The binder covers a surface of an ACT domain-containing protein from Tetrasphaera made up of a helix, an exposed β-strand and their neighboring loops. It is a minibinder of 92 residues that lays a strand of its own along the target's, with a helix on either side. All structures here are models, and every statement about binding is a prediction drawn from the modeled interface, not a measurement.

Target sequence: MAGASGVPGASGVSGTPGQARALVVPQAADDATVLEVRADDRLGLLHELGMTFARAGLSVRSAHIATYAGQTLDTFYLTEFGGRLLEPAKVAQVVAMVIDTCDGHPPA

Starting binder sequence: SEEEIKKIIDRVKEIVKPELKKVLEENKGKSYDERAKIRNKFISEKIKELLGDLIKKGYISDKFIEVDKDGNDSPVRINEPFALQLFAALAN

Folding the sequences together gives this model.
């Protein structure tokens, strides 16, 4: 499969939906943008998420790592380099990148 | 420095990974949620043990990783970027 175009259920797995969710939690912190990630766990996911944030030019100040109902439920406290809150365009970009990472798609 | 952080991560990874694999194999019959809790608790406690001297000397906060002990799902709170790198390398 070439690219990150999102192919629904075609790669030999019948009925498997893409279930990753990434949600900005508004006003949850004054000094960080808070991103909640829920996804099916897999080997190396947390490491790949760390790389995803680095590629997006972000620092992870802190995180909560948990599991709920067979999925990972992680909360990340993110800043841009230099400690600033994420700009809205950056938020949209990183949400898309995180979903691609969680679904196992290579980032662009 | 980044070089020292990488050396610490590599050393801790070499020590912990074989033990973690053994712990997870011993709990193979449990649910994914139970095994994930066991993994996360083991990793966090082992990291604190191995870095105990750095914590005692004040180089690392004693709260850089926290595990909730109150019988709930044992969520891990990671309070420093270095701790996330280390935890992620082990939770692989």
């Amino acid at each position: 499969m070439a690219g990150a175009s999102g192919v629904p259920g075609a790669s030999g797995v019948s009925g498997t939906p893409g279930q990753a969710r990434a949600l900005v939690v508004p006003q949850a912190a004054d000094d960080a943008t808070v991103l909640e990630v829920r996804a099916d766990d897999r080997l190396g996911l947390l490491h790949e998420l760390g790389m995803t944030f680095a590629r997006a030019g972000l620092s992870v100040r802190s995180a909560h790592i948990a599991t709920y109902a067979g999925q990972t439920l992680d909360t990340f406290y993110l800043t841009e380099f230099g400690g600033r809150l994420l700009e809205p365009a950056k938020v949209a970009q990183v949400v898309a990148m995180v979903i691609d990472t969680c679904d196992g798609h290579p980032p662009a | 420095s980044e070089e020292e952080i990488k050396k610490i991560i590599d050393r801790v990874k070499e020590i912990v990974k074989p033990e973690l694999k053994k712990v997870l194999e011993e709990n193979k019959g449990k649910s994914y949620d139970e095994r994930a809790k066991i993994r996360n608790k083991f990793i966090s406690e082992k990291i604190k043990e191995l870095l105990g001297d750095l914590i005692k000397k004040g180089y690392i906060s004693d709260k850089f990783i926290e595990v909730d002990k109150d019988g709930n799902d044992s969520p891990v709170r990671i309070n420093e970027p270095f701790a996330l790198q280390l935890f992620a390398a082990l939770a692989n």

Each mutant is made from the best design so far and compared with it, and all edits are to the binder.

## Mutant 1: V76W/I78T/N92Y

Strand residues V76 and I78 form backbone hydrogen bonds with target I65 and A63, and I78 packs against both. Terminal N92 rests on target G44. The mutant is predicted to bind far worse and cannot be placed reliably. A bulkier 76 or a more polar 78 may disturb the strand pairing.

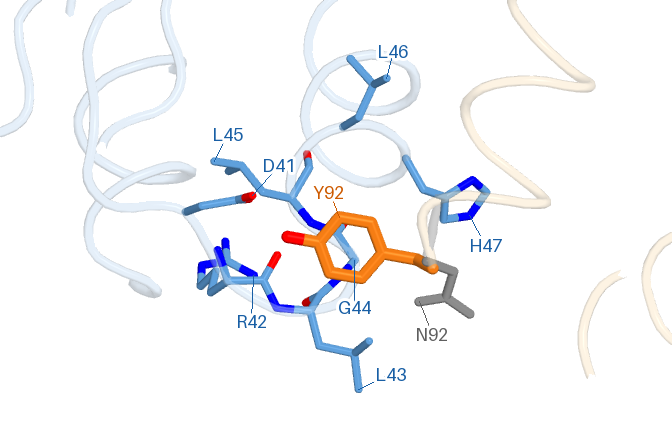
N92Y, overlaid on the earlier pose near target G44 and H47, with the old side chain gray, the new one orange and target residues blue. Each close-up shows one of several predicted models, with close polar atoms joined by dashes; the text goes by what most predictions agree on, which may be fewer bonds.

## Mutant 2: A36G/L84F

A36, in the second helix, touches target T67, while L84, in the third, lies against target L46 and V60. The calculation strongly favors this pair, and both edits are carried forward. G36 makes no steady contact, but F84 keeps the leucine's partners and adds target G50 and F76, while P81 meets target R61. The ring probably fills this hydrophobic pocket more fully, although neither edit is tested alone.

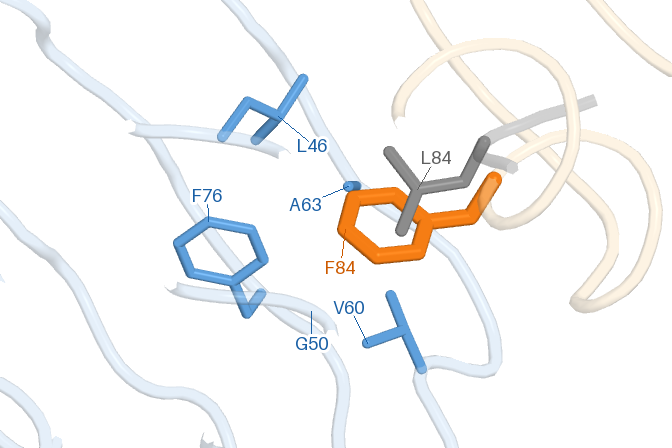
L84F with target L46, G50, V60, A63 and F76.

## Mutant 3: N40M/S74I/R77N/I78Y

N40 grazes target I65 and T67, and S74 has no stable partner. R77 lies against target H64, and I78 pairs with target A63. The mutant comes out far behind in the prediction, with no dependable pose. Tyrosine may crowd the paired strands, but any of the edits could contribute.

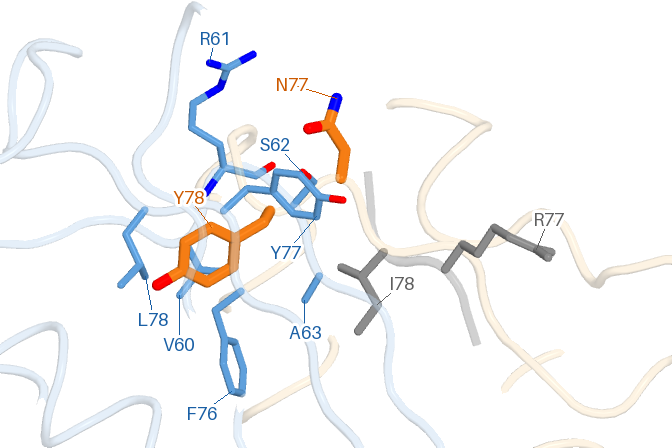
I78Y/R77N, overlaid on the earlier pose near target V60 to A63.

## Mutant 4: D33N/N72K

D33, in the second helix, touches target Y68 and A69 and hydrogen-bonds to the backbone of target A69 and G70. Loop residue N72 has no steady contact. Predicted binding is worse. N33 only brushes that target loop, and K72 finds no partner. The lost hydrogen bonds might matter, as might the added positive charge.

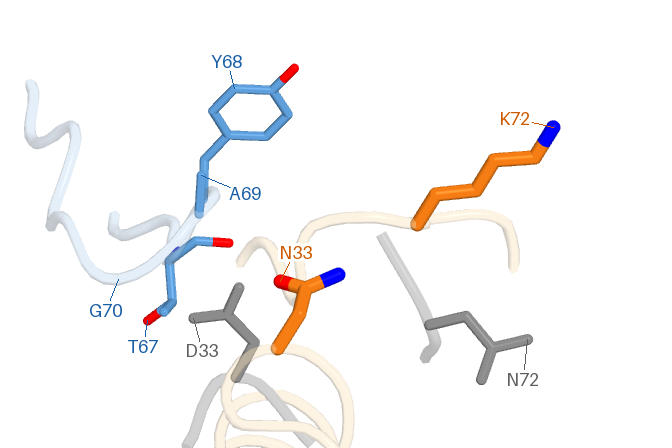
D33N/N72K with target T67 to G70.

## Mutant 5: D73E/R77L/F84L

D73 lies in a loop without lasting target contact, R77 leans on target H64, and F84 occupies the pocket. The calculation heavily disfavors this combination and settles on no clear arrangement. Returning to leucine plausibly underfills the pocket, though the other edits may add to the cost.

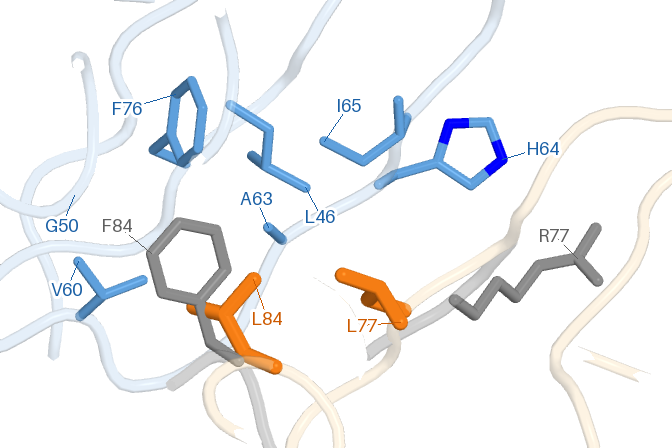
F84L/R77L with target L46, V60, H64 and F76.

## Mutant 6: N72K/D73A

Neither of these loop residues touches the target consistently. The mutant is predicted to bind worse. K72 again has no partner, A73 skims target T67 and Y68, and I78 loses its packing against target A63. Lysine at 72 is shared with mutant 4 and is therefore a suspect, but the contacts do not show why.

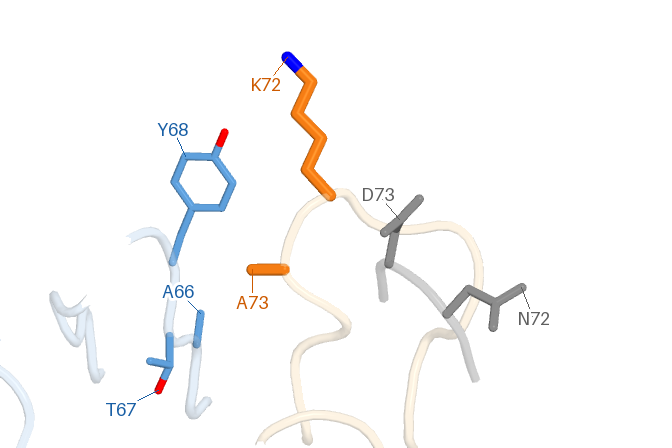
D73A/N72K near target A66 to Y68, with the old binder overlaid on the new pose.

## Mutant 7: V76T/R77H

V76 pairs through its backbone with target I65, and R77 contacts target H64. In the prediction, the mutant falls far behind. Yet T76 keeps the pairing, and H77 both packs against and hydrogen-bonds to target H64. These contacts do not explain the loss, though a hydroxyl may be poorly suited beside the target's isoleucine.

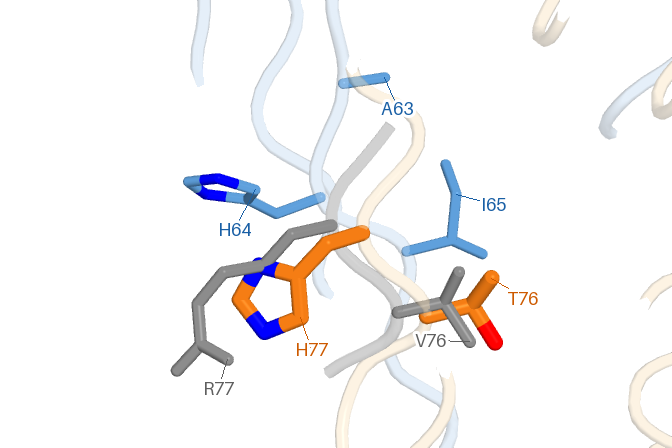
V76T/R77H with target A63, H64 and I65.

## Mutant 8: I78Q/F84M/A89G

I78 sits against target A63, F84 fills the pocket, and A89, in the third helix, just reaches target H47. Predicted binding is much worse, and the binder's placement is uncertain. Glutamine brings polarity to a nonpolar contact, methionine lacks the ring, and glycine can loosen a helix, so several causes are possible.

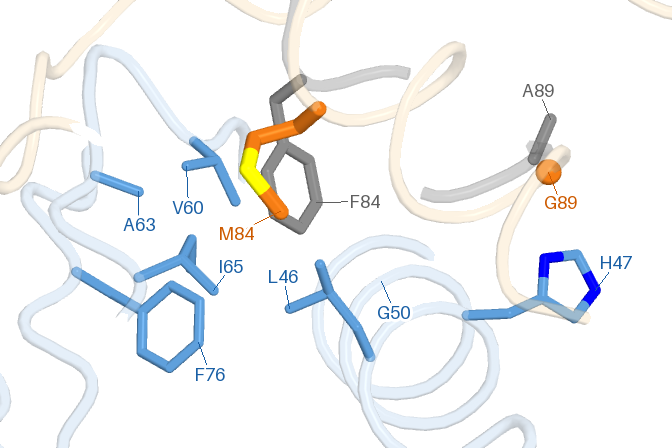
F84M/A89G, overlaid on the earlier pose near target L46, H47, V60 and F76.

## Mutant 9: D33E/N79D/A91E

D33 hydrogen-bonds to the backbone of target A69 and G70. In the loops, N79 lightly touches target R61 and S62, and A91 target G44. The calculation disfavors the mutant. D79 now packs against target S62, but E33 loses the hydrogen bonds and I78 its packing on target A63. E91 also approaches target D41, where like charges probably repel.

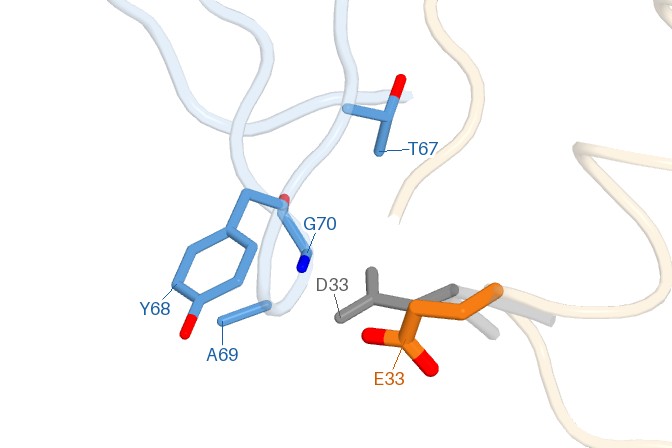
D33E with target T67 to G70.

## Mutant 10: V76E/E80D/F84L

V76 pairs with target I65, loop residue E80 grazes target V60 and R61, and F84 sits in the pocket. This mutant is predicted to bind far worse, and no trustworthy pose emerges. A charge beside the target's isoleucine and a smaller pocket residue are both plausible liabilities.

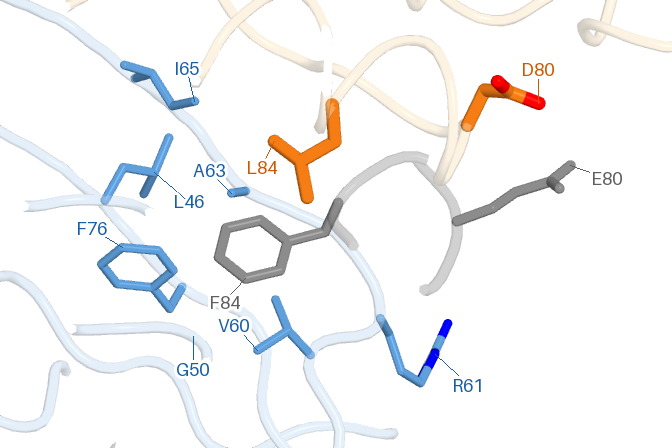
F84L/E80D with target L46, V60, R61 and F76.

## Mutant 11: V76E/I78Q

Both original residues hydrogen-bond along the target strand, at target I65 and A63. The mutant is strongly disfavored by the calculation and has no well-defined position. Because F84 is intact, the result suggests that the strand itself needs nonpolar side chains, even though its hydrogen bonds use only the backbone.

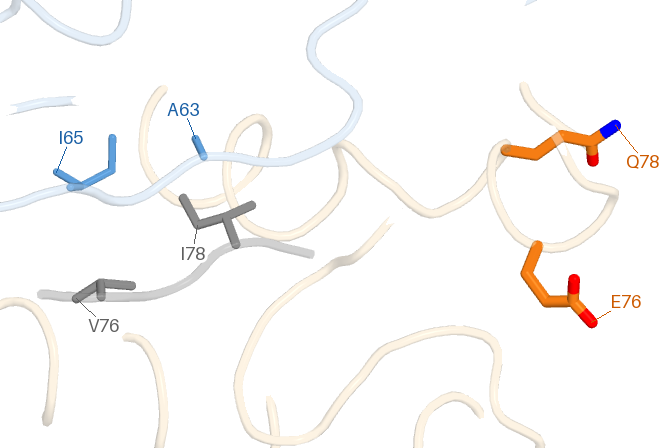
I78Q/V76E, overlaid on the earlier pose near target A63 and I65.

## Mutant 12: D33N/S74A/P75A/F82L

D33 holds the target loop at A69 and G70, and P75 skims target H64 to A66. Neither S74 nor F82, in the third helix, makes steady contact. The mutant comes out ahead in the prediction and becomes the best design so far.

A74 now forms a backbone hydrogen bond with target T67. A75, V76 and N79 pack against target A66, I65 and S62 respectively, though I78 loses its packing on target A63. N33 retains contact with target Y68, and L82 has no partner. Removing proline may let the strand pair further along the target. D33N, also present in mutant 4, is evidently tolerable in this combination.

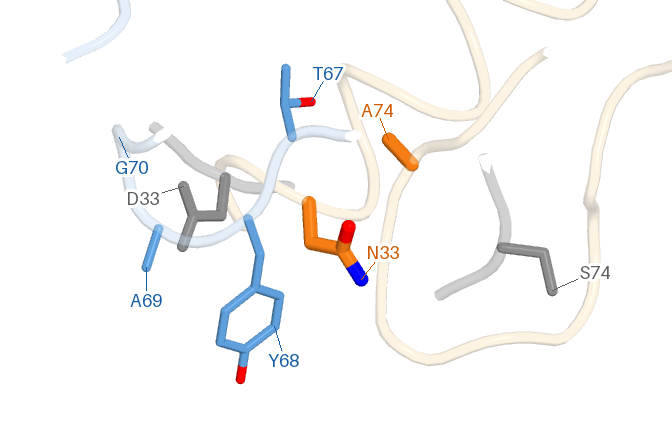
D33N/S74A with target T67 to G70.

## Mutant 13: R39Q/N72Y/I78V/A89V

R39, N72 and A89 lightly touch target T67, Y68 and H47 respectively, while I78 pairs with target A63. The mutant is predicted to bind much worse. V78 keeps the pairing, but the binder shifts as Y72 settles against target H64, A66 and L73. Despite some new contacts, Y32, N33 and F84 lose their packing on target G70, Y68 and G50. The tyrosine may pull the binder out of position.

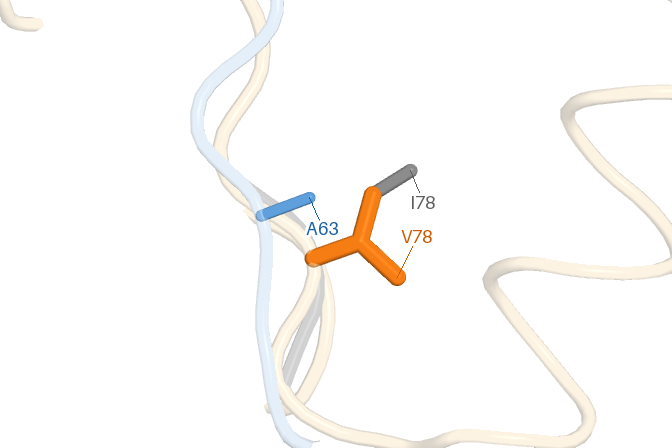
I78V near target A63, with the old binder overlaid on the new pose.

## Mutant 14: D73N/A74D/P81Y/A91L

A74 pairs with target T67. D73 brushes target A66 to Y68, P81 target S59 to R61, and A91 target L46. The prediction puts this mutant far behind. N73 gains packing on target Y68, and Y81 on target S59 and V60, while L91 makes only glancing contact. However, D74 loses the backbone bond and V76 its packing on target I65. Aspartate, a poor strand former, may fray the pairing.

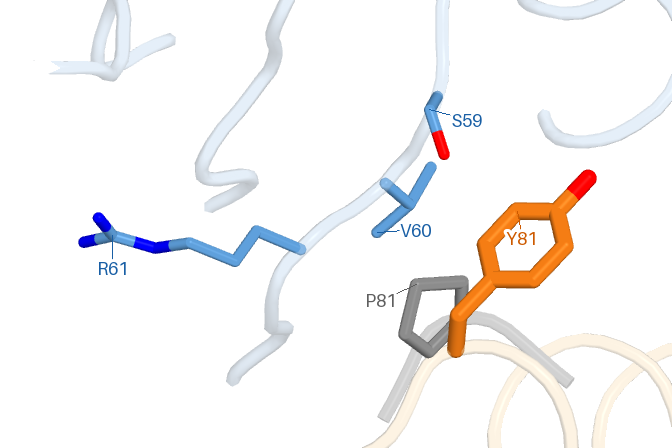
P81Y with target S59, V60 and R61.

## Mutant 15: Y32Q/N33F/F84M/N92D

Y32, in the second helix, hydrogen-bonds to target D41 and covers target Y68 to G70. N33 touches target Y68, F84 fills the pocket, and N92 meets target G44. Predicted binding drops sharply, leaving no credible pose. Losing aromatic rings at both ends of the interface is a likely cause.

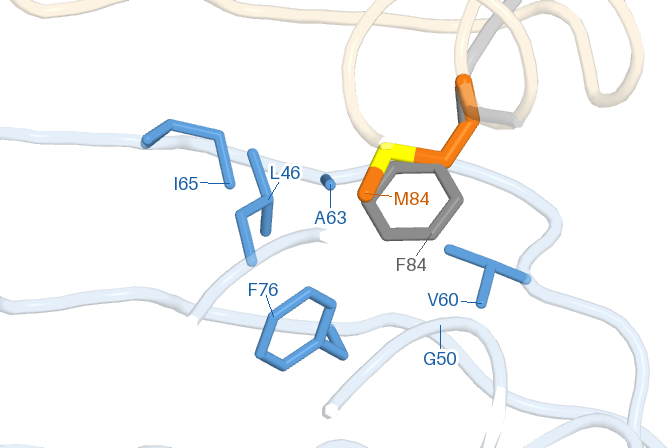
F84M with target L46, G50, V60 and F76.

## Mutant 16: Y32E/F87M/A88D

Y32 bridges target D41 and the loop after the target strand, while F87 and A88, in the third helix, lie against target L46. The calculation strongly disfavors the mutant and cannot position it with confidence. Glutamate could repel target D41, and aspartate would put charge against a leucine.

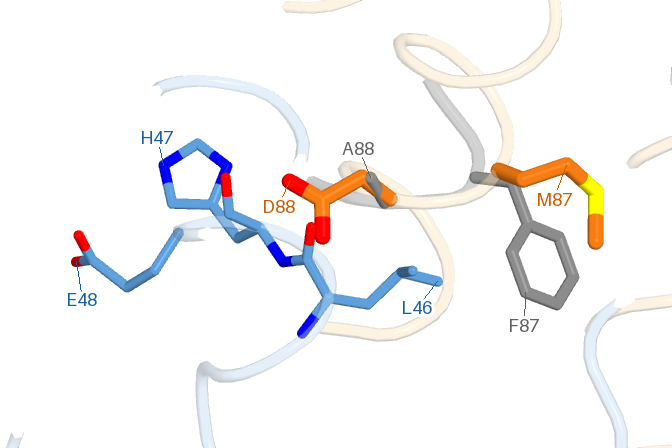
A88D/F87M, overlaid on the earlier pose near target L46, H47 and E48.

## Mutant 17: D73A/E80S/A91Q

These loop residues make only light contact: D73 with target A66 to Y68, E80 with target V60 and R61, and A91 with target L46. The mutant is predicted to bind better, and its edits are kept.

A73 packs against target Y68. S80 and Q91 form backbone hydrogen bonds with target R61 and G44, and Q91 also rests on target L46. Y32 adds packing on target D41 and T67, and I78 regains it on target A63, while N79 and N92 release target S62 and G44. The gain may reflect more extensive backbone bonding. D73A appears here without N72K, which adds to the suspicion of that lysine.

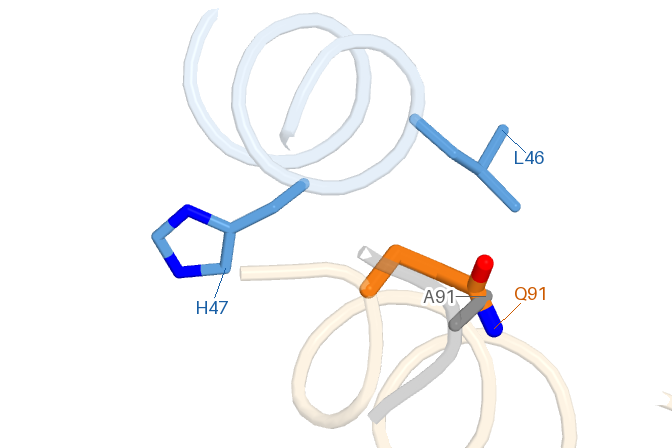
A91Q with target L46 and H47.

## Mutant 18: A74E/F84R

A74 pairs with target T67, and F84 lies among target L46, G50, V60 and F76. The mutant comes out far behind in the prediction, with its placement unresolved. Burying arginine in that pocket is probably costly, and an acid at 74 may also hurt, as suspected in mutant 14.

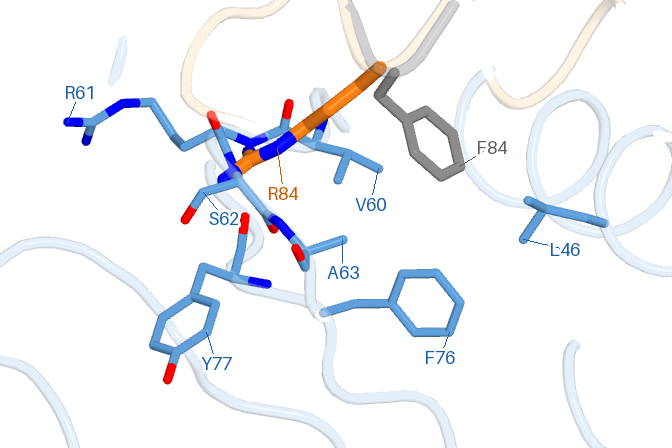
F84R, overlaid on the earlier pose near target L46, V60 and F76.

## What the target asks of a binder

The best design overall is mutant 17, carrying D33N/A36G/D73A/S74A/P75A/E80S/F82L/L84F/A91Q. It is predicted to bind far better than the starting design, with a confidently modeled interface.

Final binder sequence: SEEEIKKIIDRVKEIVKPELKKVLEENKGKSYNERGKIRNKFISEKIKELLGDLIKKGYISDKFIEVDKDGNAAAVRINSPLAFQLFAALQN

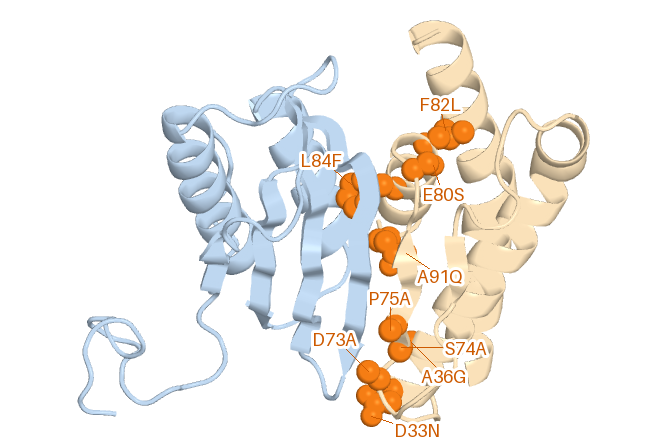
The final complex, with the target pale blue, the binder pale orange and side chains that differ from the start as orange spheres.

The predictions favor an extended strand pairing, in which binder positions 74, 76, 78 and 80 hydrogen-bond to the backbone of target T67, I65, A63 and R61. The preferred side chains are alanine at 73 to 75, valine at 76, isoleucine at 78 and serine at 80, with R77 retained. They also favor phenylalanine at 84, in the pocket of target L46, G50, V60 and F76, with F87, A88 and Q91 covering target L46. At the other end, binder Y32 offers a hydrogen bond to target D41 and a ring against target T67 to G70.

Since every mutant combines edits, the warnings are inferences. The predictions argue against polar or bulky replacements at binder positions 76 and 78, smaller or charged ones at 84, lysine or tyrosine at 72, and acidic side chains at 32, 74, 88 and 91.